The starting design is a 94-residue minibinder that lays its β-sheet and adjoining loops against an MmcQ/YjbR family DNA-binding protein from Bacteroidales. Every structure here, and every verdict of stronger, weaker or unchanged binding, is computed rather than measured.

Target sequence: MNIEDVRYYALGLGDVTEDMFAENWLSFRVGGKWFLLVWLESPEPRVAVKLPPEVGLELRERYPGVQPAYHMNKSHWNDLYLERLGDGFIREQIARSYRLVSDSLPKRGNRENGKGRT

Starting binder sequence: MIELIRRLIREEGGWEAERSRTKEGNEKLKVRLRAGSKEFSLKVLIAGSSIIFYITDGKVYFLRVVDRSISREELRRVVRDVVREAREIKRRLQ

Computed backbone of the complex, before any changes:
């Protein structure tokens, strides 16, 4: 699974926006918040995902291809080394990151005052 | 590999605008192409086992990745296809 495959998978998750910053970072957001980042210039292909800290810790202990994020906050962000990991595992962690970020978003329609102008 | 890509781009009517290396030693190539009267840039990055072709202005218009173990003959086809797609994208934006 390469960076192009990762991009297609991420864009297919629903309500995902993509942009590039600093001309070398792909970013993927749901509800305006990052769930997947790709540094194109990495010497070894890797992607950064957001995981619960306890999950990240467990995966880093089990999989050499999972490391604390080099460029992001290390408590939640983990690098997945694409050439060291299976495709299904990579998709699973991207989907997990997507769900984590998506679930953290404010819900509409049934909050305290709704649209009824309370 | 970067020399071969530069030559293949020239065969498609492009030219080198900039060549550099990342801090990690990765080769980068920025090339210029024409679509009608408009010029645009295509970026090529060789990182790890990958050759990455992309077009961006903050939005990502195009991204293609091939394995650097690709044969010379297949790479020629890829470069031709990349240039054709890139020109089509830029014509649609006119």
């Amino acid at each position: 699974m390469n960076i192009e495959d990762v991009r297609y998978y991420a864009l297919g998750l629903g309500d995902v926006t993509e942009d590039m910053f600093a001309e070398n970072w792909l970013s993927f957001r749901v509800g305006g918040k990052w769930f997947l980042l790709v540094w194109l210039e990495s010497p070894e292909p890797r992607v950064a995902v957001k995981l619960p800290p306890e999950v990240g810790l467990e995966l880093r202990e089990r999989y050499p291809g999972v490391q604390p994020a080099y460029h992001m906050n290390k408590s939640h962000w983990n690098d997945l080394y694409l050439e060291r990991l299976g495709d299904g595992f990579i998709r699973e962690q991207i989907a997990r990151s997507y769900r984590l970020v998506s679930d953290s978003l404010p819900k509409r329609g049934n909050r305290e005052n709704g649209k009824g102008r309370t | 590999m970067i020399e071969l890509i530069r030559r293949l781009i020239r065969e498609e009517g492009g030219w080198e605008a900039e060549r550099s290396r990342t801090k990690e030693g990765n080769e980068k190539l920025k090339v210029r192409l024409r679509a009608g009267s408009k010029e645009f840039s295509l970026k090529v990055l060789i990182a790890g086992s990958s050759i990455i072709f992309y077009i961006t202005d903050g939005k990502v218009y195009f991204l293609r990745v091939v394995d650097r173990s690709i044969s010379r003959e297949e790479l020629r086809r890829v470069v031709r296809d990349v240039v054709r797609e890139a020109r089509e994208i830029k014509r649609r934006l006119q």

Residues below belong to the binder unless marked as the target's. Leu45 and Tyr54 rest against target Leu40, while Tyr54, Thr56 and Val60 gather around target Met20. Leu63 and Val65 reach a target helix at Glu4. Thr22, Asn26 and Lys28 meet target Glu41, and Lys43 forms a salt bridge with target Glu23.

Each variant is made from the best design so far and compared with it. Its substitutions are carried forward only if it is predicted to improve on that design.

## Variant 1

Is Glu24Asn/Leu45Val predicted to be an improvement on the starting design?

Prediction: No, a step backward. Loop residue 24 keeps its contact with target Pro43 but loses target Trp39. In the third strand, valine still touches target Glu41 but no longer reaches target Leu40. Both side chains are shorter, and either loss of packing could be responsible.

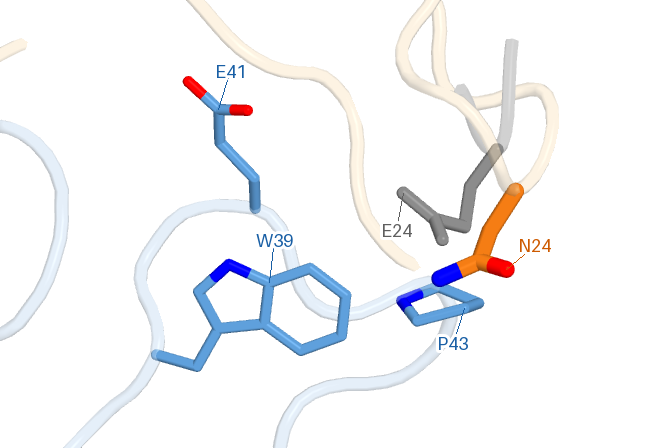
Glu24Asn beside target Trp39, Glu41 and Pro43, with the old side chain gray, the new one orange and target residues blue. Only one of the repeated predictions is pictured each time, with dashes for its possible hydrogen bonds; the text counts only contacts that most of the models share.

## Variant 2

Does Ala47Asn/Arg64Lys render the modelled binder less effective?

Prediction: No, about equally effective. Both strand positions only graze the target before and after, and lysine preserves the positive charge near target Glu4. A backbone hydrogen bond between Gly48 and target Pro43 disappears at no evident cost.

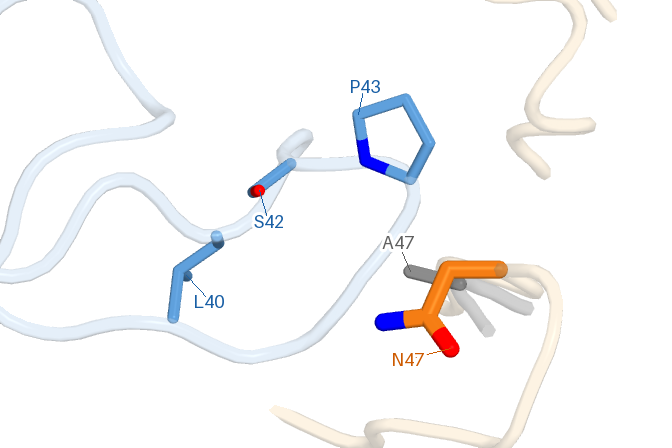
Ala47Asn beside target Leu40, Ser42 and Pro43.

## Variant 3

Is the computed interaction likely to be reinforced by Leu45Thr/Arg64Asn?

Prediction: No, likely undermined, and severely. Leucine fits against target Leu40 and Glu41, which the smaller, more polar threonine hardly reaches. Lost hydrophobic packing is a plausible cause. Residue 64 stays at the margin, although removing its positive charge near target Glu4 may also count.

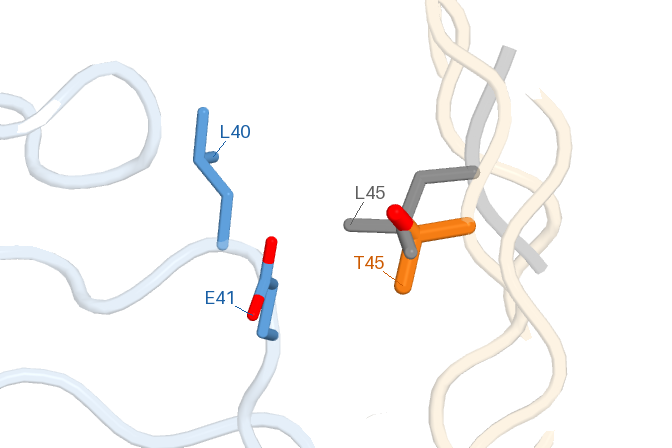
Leu45Thr with target Leu40 and Glu41.

## Variant 4

Does Thr22Asn/Lys90Met do anything to predicted binding at all?

Prediction: Yes, it strengthens it. In the first strand, residue 22 exchanges packing against target Glu41 for a hydrogen bond to it. Residue 90, in the second helix, has no lasting target contact in either form. An amide suits a carboxylate partner, but the two effects cannot be separated here. Both substitutions are carried forward.

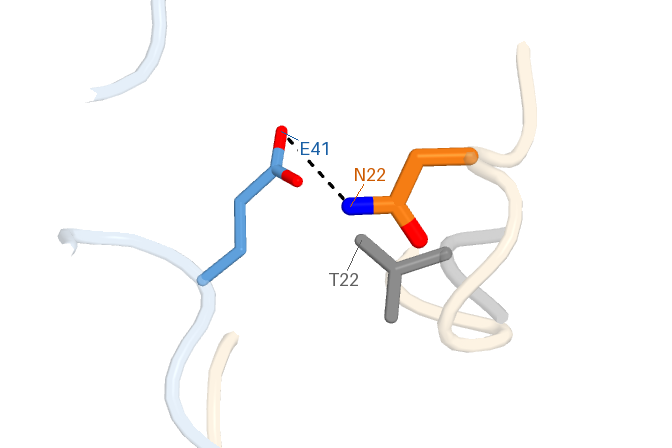
Thr22Asn next to target Glu41.

## Variant 5

Is Asn22Thr/Ser49Glu predicted to improve on the best design so far?

Prediction: No, a step backward. Residue 22 gives up its hydrogen bond to target Glu41 and returns to packing. Loop residue Ser49 hydrogen-bonds to target Glu83, whereas glutamate lies against that residue and bonds through its backbone, bringing two negative charges together. Repulsion may contribute, as may the contacts that Tyr54 and Gly58 lose with target Met20.

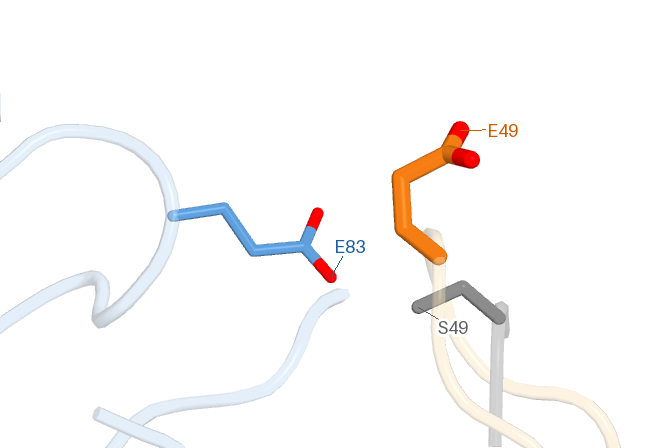
Ser49Glu next to target Glu83.

## Variant 6

Is Glu24Phe/Ser49Thr expected to make the binder less effective?

Prediction: Yes, less effective. Phenylalanine keeps the contact with target Trp39, and threonine keeps the hydrogen bond to target Glu83, so the substituted sites offer little explanation. The cost may lie elsewhere: Tyr54 loses its packing against target Met20, and Leu63 against target Glu4 and Leu26.

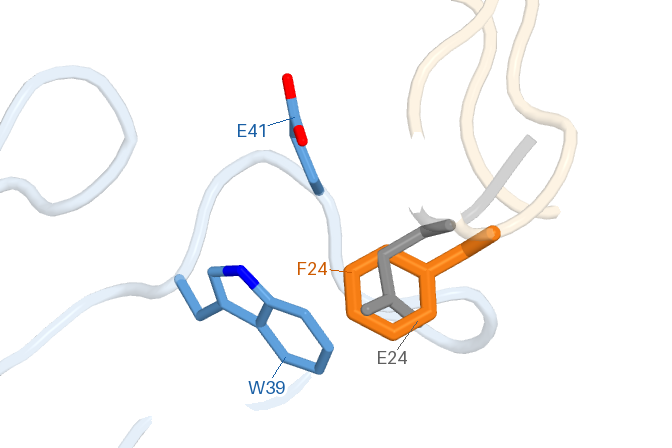
Glu24Phe with target Trp39 and Glu41.

## Variant 7

Is Asn22Ala/Tyr54Asp likely to reinforce the modelled interaction?

Prediction: No, it is likely to undermine it. Alanine cannot keep the hydrogen bond to target Glu41. In the fourth strand, a ring that spans target Met20 and Leu40 gives way to a short, charged side chain that scarcely meets the target. Aspartate seems poorly suited to this nonpolar patch, though both substitutions remove contacts.

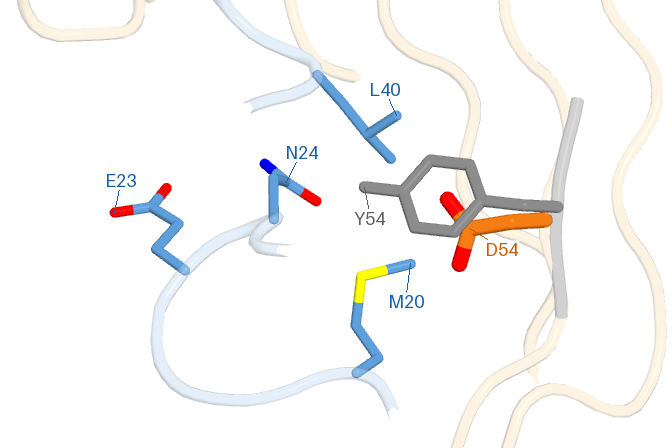
Tyr54Asp among target Met20, Glu23, Asn24 and Leu40.

## Variant 8

Does Arg10Glu/Asn22Thr have any effect on computed binding?

Prediction: Yes, it strengthens it. The restored Thr22 now both packs against target Glu41 and hydrogen-bonds to it. Asn26 gains packing there too, while Lys28 switches from target Glu41 to target Glu23 and Asn24. Residue 10, in the first helix, makes no sustained target contact before or after. Since Thr22 lacks this hydrogen bond in the starting design and variant 5, an indirect contribution from Glu10 is possible. Both substitutions are carried forward, alongside Met90.

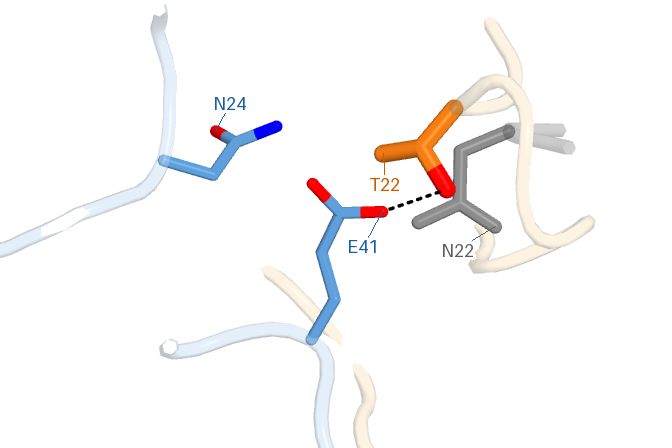
Asn22Thr with target Asn24 and Glu41.

## Variant 9

Is Thr56Arg/Phe62Val predicted to be an advance on the best design so far?

Prediction: No, a step backward. Arginine keeps the fourth strand's contact with target Met20 and adds a hydrogen bond to the backbone of target Glu23. Residue 62 loses its faint contact with target Arg7. The binder shifts, and Thr22 and Asn26 lose their hydrogen bonds to target Glu41, which may outweigh the gains.

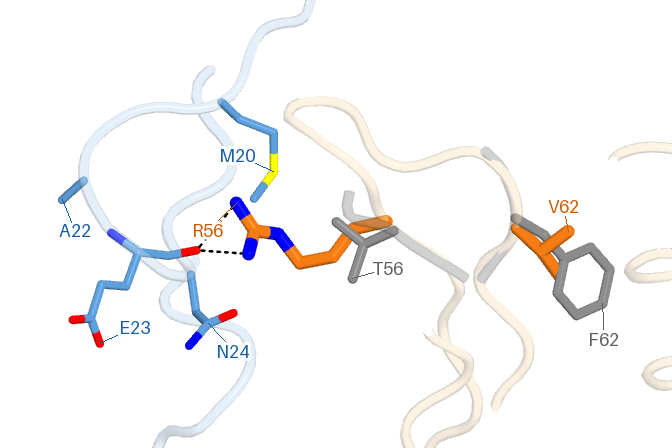
Thr56Arg/Phe62Val with target Met20, Ala22, Glu23 and Asn24, the old binder laid onto the new pose.

## Variant 10

Does Leu45Gln/Ile52Arg leave the modelled binder less effective?

Prediction: Yes, far less effective. Both original strand residues pack against target Leu40. Their replacements hydrogen-bond to its backbone instead, and arginine also reaches target Ile3 and Ser42. Polar groups must shed water to enter an interface, and the new bonds probably fail to repay both that cost and the lost hydrophobic contact.

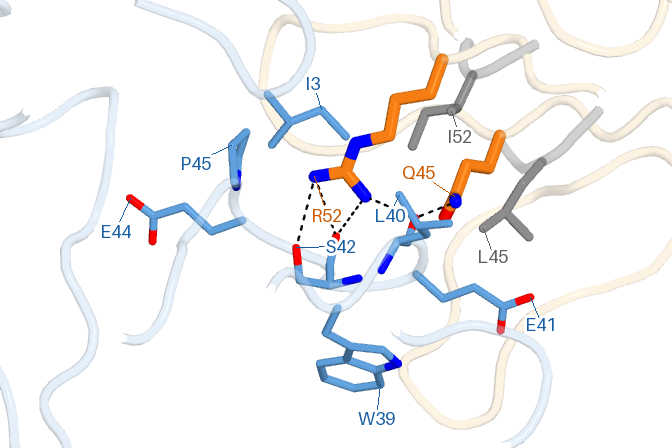
Leu45Gln/Ile52Arg amid target residues including Ile3, Leu40, Glu41 and Ser42.

## Variant 11

Is the predicted interaction likely to be reinforced by Glu24Asp/Val65Thr?

Prediction: No, likely undermined by a wide margin. The shorter Asp24 touches target Pro43 in place of target Trp39. In the fifth strand, threonine keeps the backbone hydrogen bond to target Glu4 but loses valine's packing against it. These modest chemical changes come with the loss of hydrogen bonds from Thr22 and Asn26 to target Glu41, which may help explain the large drop.

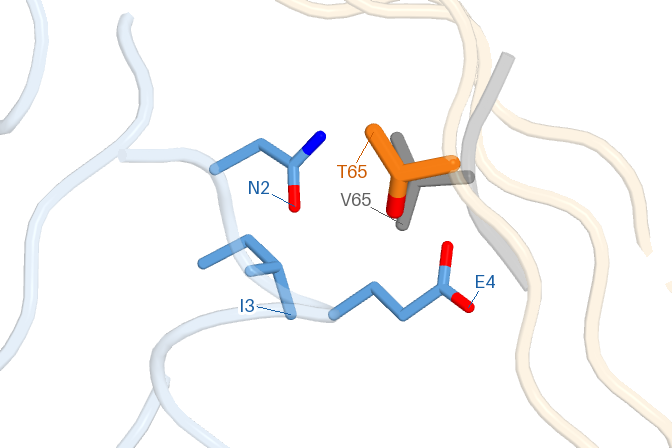
Val65Thr beside target Asn2, Ile3 and Glu4.

## Variant 12

Does Lys28Leu/Val60Ile change predicted binding at all?

Prediction: Not really, it is about neutral. Second-strand residue 28 loses its salt bridge to target Glu23 and its hydrogen bond to target Asn24. Loop residue 60 stays against target Glu18 and Met20 and adds target Leu26, but drops a backbone hydrogen bond to target Arg7. Either the lysine's contacts matter little or the new contacts compensate.

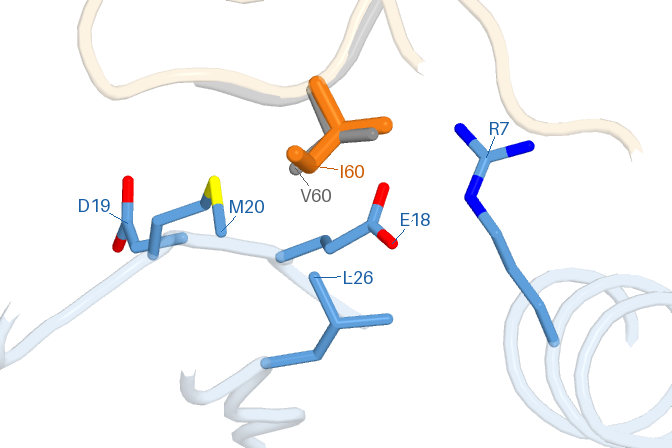
Val60Ile among target Arg7, Glu18, Asp19, Met20 and Leu26.

## Variant 13

Is Glu24Trp/Val60Tyr predicted to be an improvement on the best design so far?

Prediction: No, a step backward. Tryptophan spreads across target Trp39, Pro43 and Tyr70, but Tyr60 holds none of valine's contacts with target Arg7, Glu18 and Met20. The binder shifts and loses hydrogen bonds to target Glu41. One or both rings may be too bulky for the earlier fit.

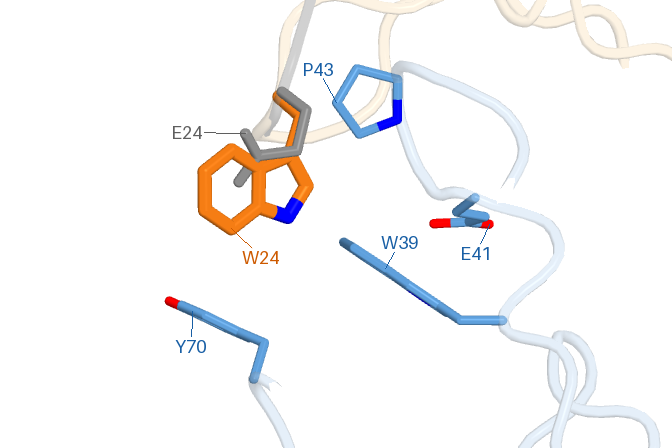
Glu24Trp with target Trp39, Glu41, Pro43 and Tyr70, the old binder laid onto the new pose.

## Variant 14

Is Leu45Gln/Leu63Pro expected to render the binder less effective?

Prediction: Yes, much less effective. Glutamine again trades packing against target Leu40 for a bond to its backbone. Proline keeps leucine's contact with target Arg7 but loses target Glu4 and Leu26. Lacking a backbone amide hydrogen, it may also disturb the fifth strand. Either substitution could account for much of the loss.

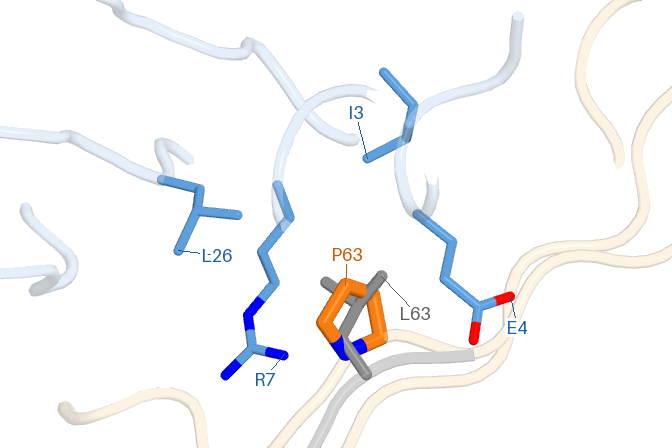
Leu63Pro with target Ile3, Glu4, Arg7 and Leu26.

## Variant 15

Is Arg19Val/Tyr61His likely to reinforce the computed interaction?

Prediction: No, it is likely to undermine it greatly. Residue 19 has no stable target contact in either form, and histidine loses only tyrosine's glancing touch on target Arg7. Direct contacts do not explain so large an effect. These strand residues may help shape the sheet, since the links from Thr22 to target Glu41 and from Lys28 to target Glu23 also change.

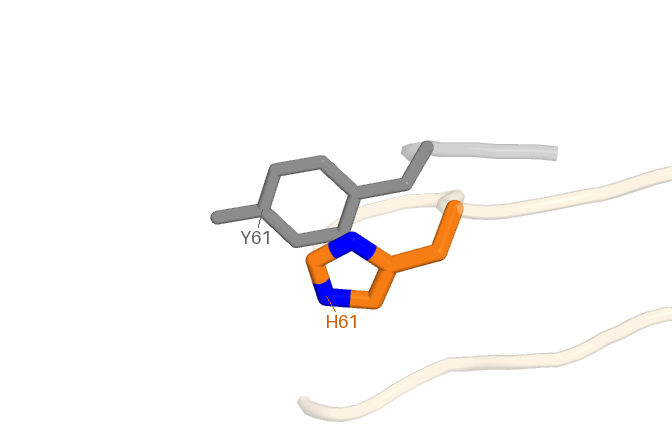
Tyr61His, with no target residue close enough to be drawn.

## Variant 16

Does Lys43Arg/Lys59Asp do anything to modelled binding?

Prediction: Not really, it stays about the same. Arginine preserves the third strand's positive charge and salt bridge with target Glu23. Loop residue 59 only brushes target Glu18 before and after, which may be why its charge reversal is tolerated.

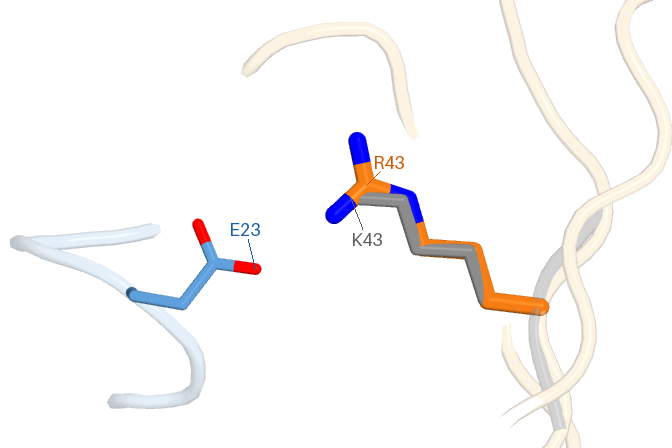
Lys43Arg next to target Glu23.

## Variant 17

Is Lys28Phe/Arg64Tyr predicted to improve on the best design so far?

Prediction: No, a step backward. Phenylalanine loses the lysine's polar contacts with target Glu23 and Asn24, while tyrosine gains packing against target Glu4. Variant 12 tolerates losing those polar contacts, so the cause may lie elsewhere: Val65 parts from target Asn2, and Asn26 changes its hold on target Glu41.

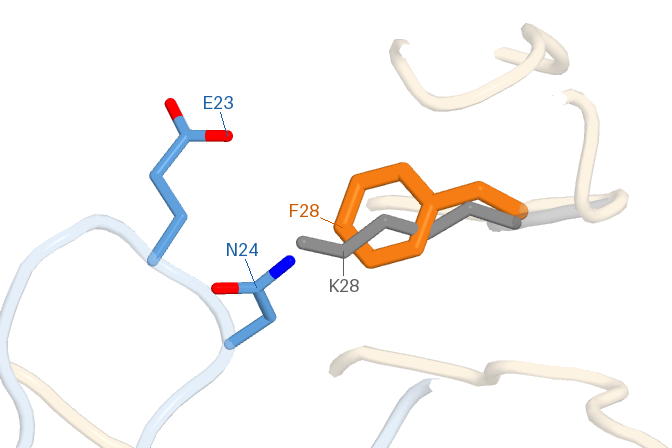
Lys28Phe with target Glu23 and Asn24.

## Variant 18

Does Lys28Ala/Gly58Leu make the modelled binder less effective?

Prediction: No, about equally effective. Alanine gives up the contacts with target Glu23 and Asn24, again suggesting that Lys28 is dispensable. Loop residue 58 bonds to target Met20 backbone to backbone, an interaction that leucine maintains just as glycine does.

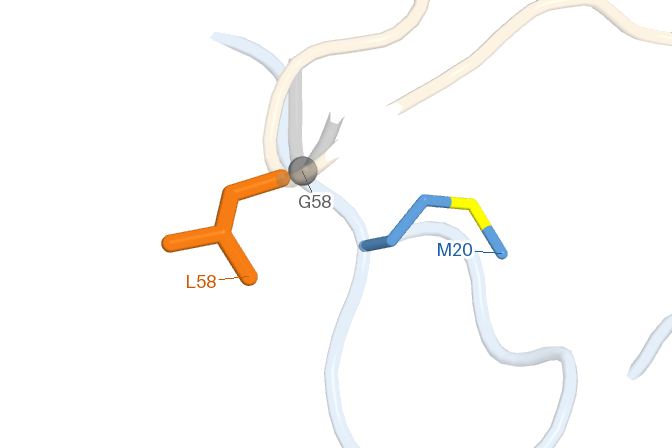
Gly58Leu next to target Met20.

## Variant 19

Is the predicted interaction likely to be reinforced by Lys28Arg/Val65Lys?

Prediction: No, likely undermined. Arginine retains the salt bridge to target Glu23 without the bond to target Asn24. Lys65 keeps the backbone hydrogen bond to target Glu4, but its packing moves from there to target Ile3, and it forms no salt bridge. Given the tolerance at position 28 in variants 12 and 18, losing valine is the likelier cause, though it is not tested alone.

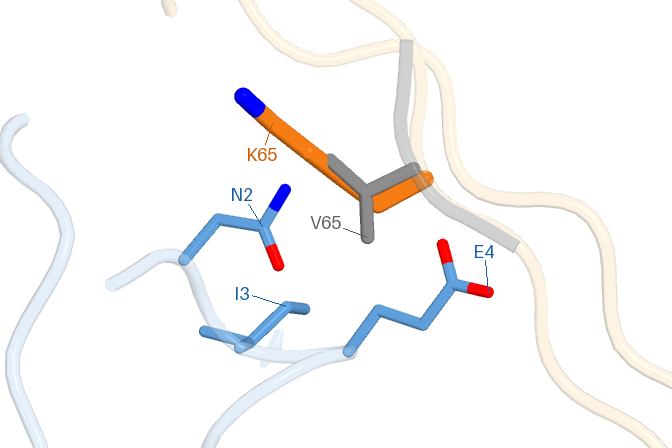
Val65Lys beside target Asn2, Ile3 and Glu4.

## The best design overall

The best design is variant 8: MIELIRRLIEEEGGWEAERSRTKEGNEKLKVRLRAGSKEFSLKVLIAGSSIIFYITDGKVYFLRVVDRSISREELRRVVRDVVREAREIMRRLQ

It is predicted to bind far better than the starting design, and its interface is modelled with confidence. Because position 22 returns to threonine, the net change is just Arg10Glu/Lys90Met. Both sit in helices without steady contact with the target, so their combined benefit is presumably indirect, and the contacts do not reveal its mechanism.

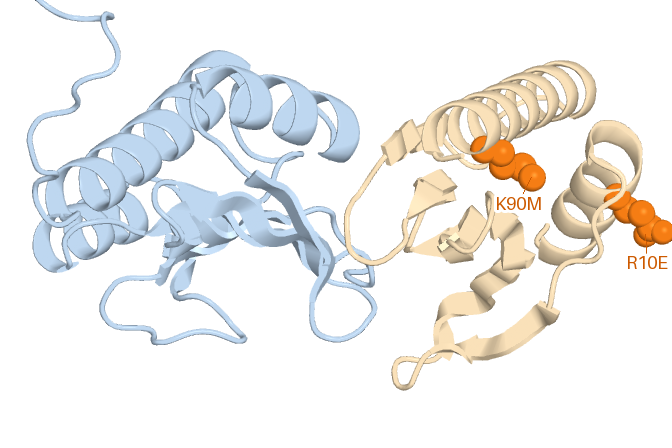
The final complex, with the target pale blue, the binder pale orange and the Arg10Glu/Lys90Met side chains as orange spheres.

## What this target wants from a binder

The predictions favor a sheet with a largely nonpolar binding face: Leu45 and Ile52 against target Leu40, the Tyr54 ring spanning target Leu40 and Met20, and compact side chains near target Met20, namely Thr56 and valine or isoleucine at 60. Aliphatic Leu63 and Val65 suit the target helix around Glu4. Because substitutions come in pairs, these individual preferences are inferences.

Around that face, they favor hydrogen bonds from Thr22 and Asn26 to target Glu41, Glu24 beside target Trp39, and lysine or arginine at 43 opposite target Glu23. Positions 28, 47, 58, 59 and 64 accept at least some replacements.

They argue against shortening Leu45, placing polar or charged residues at 45, 52 or 65, and using glutamate at 49, aspartate at 54, tyrosine at 60 or proline at 63. Arg19 and Tyr61 are best kept despite their scant contact. Above all, the predictions favor preserving the packing around target Leu40 over exchanging it for extra hydrogen bonds.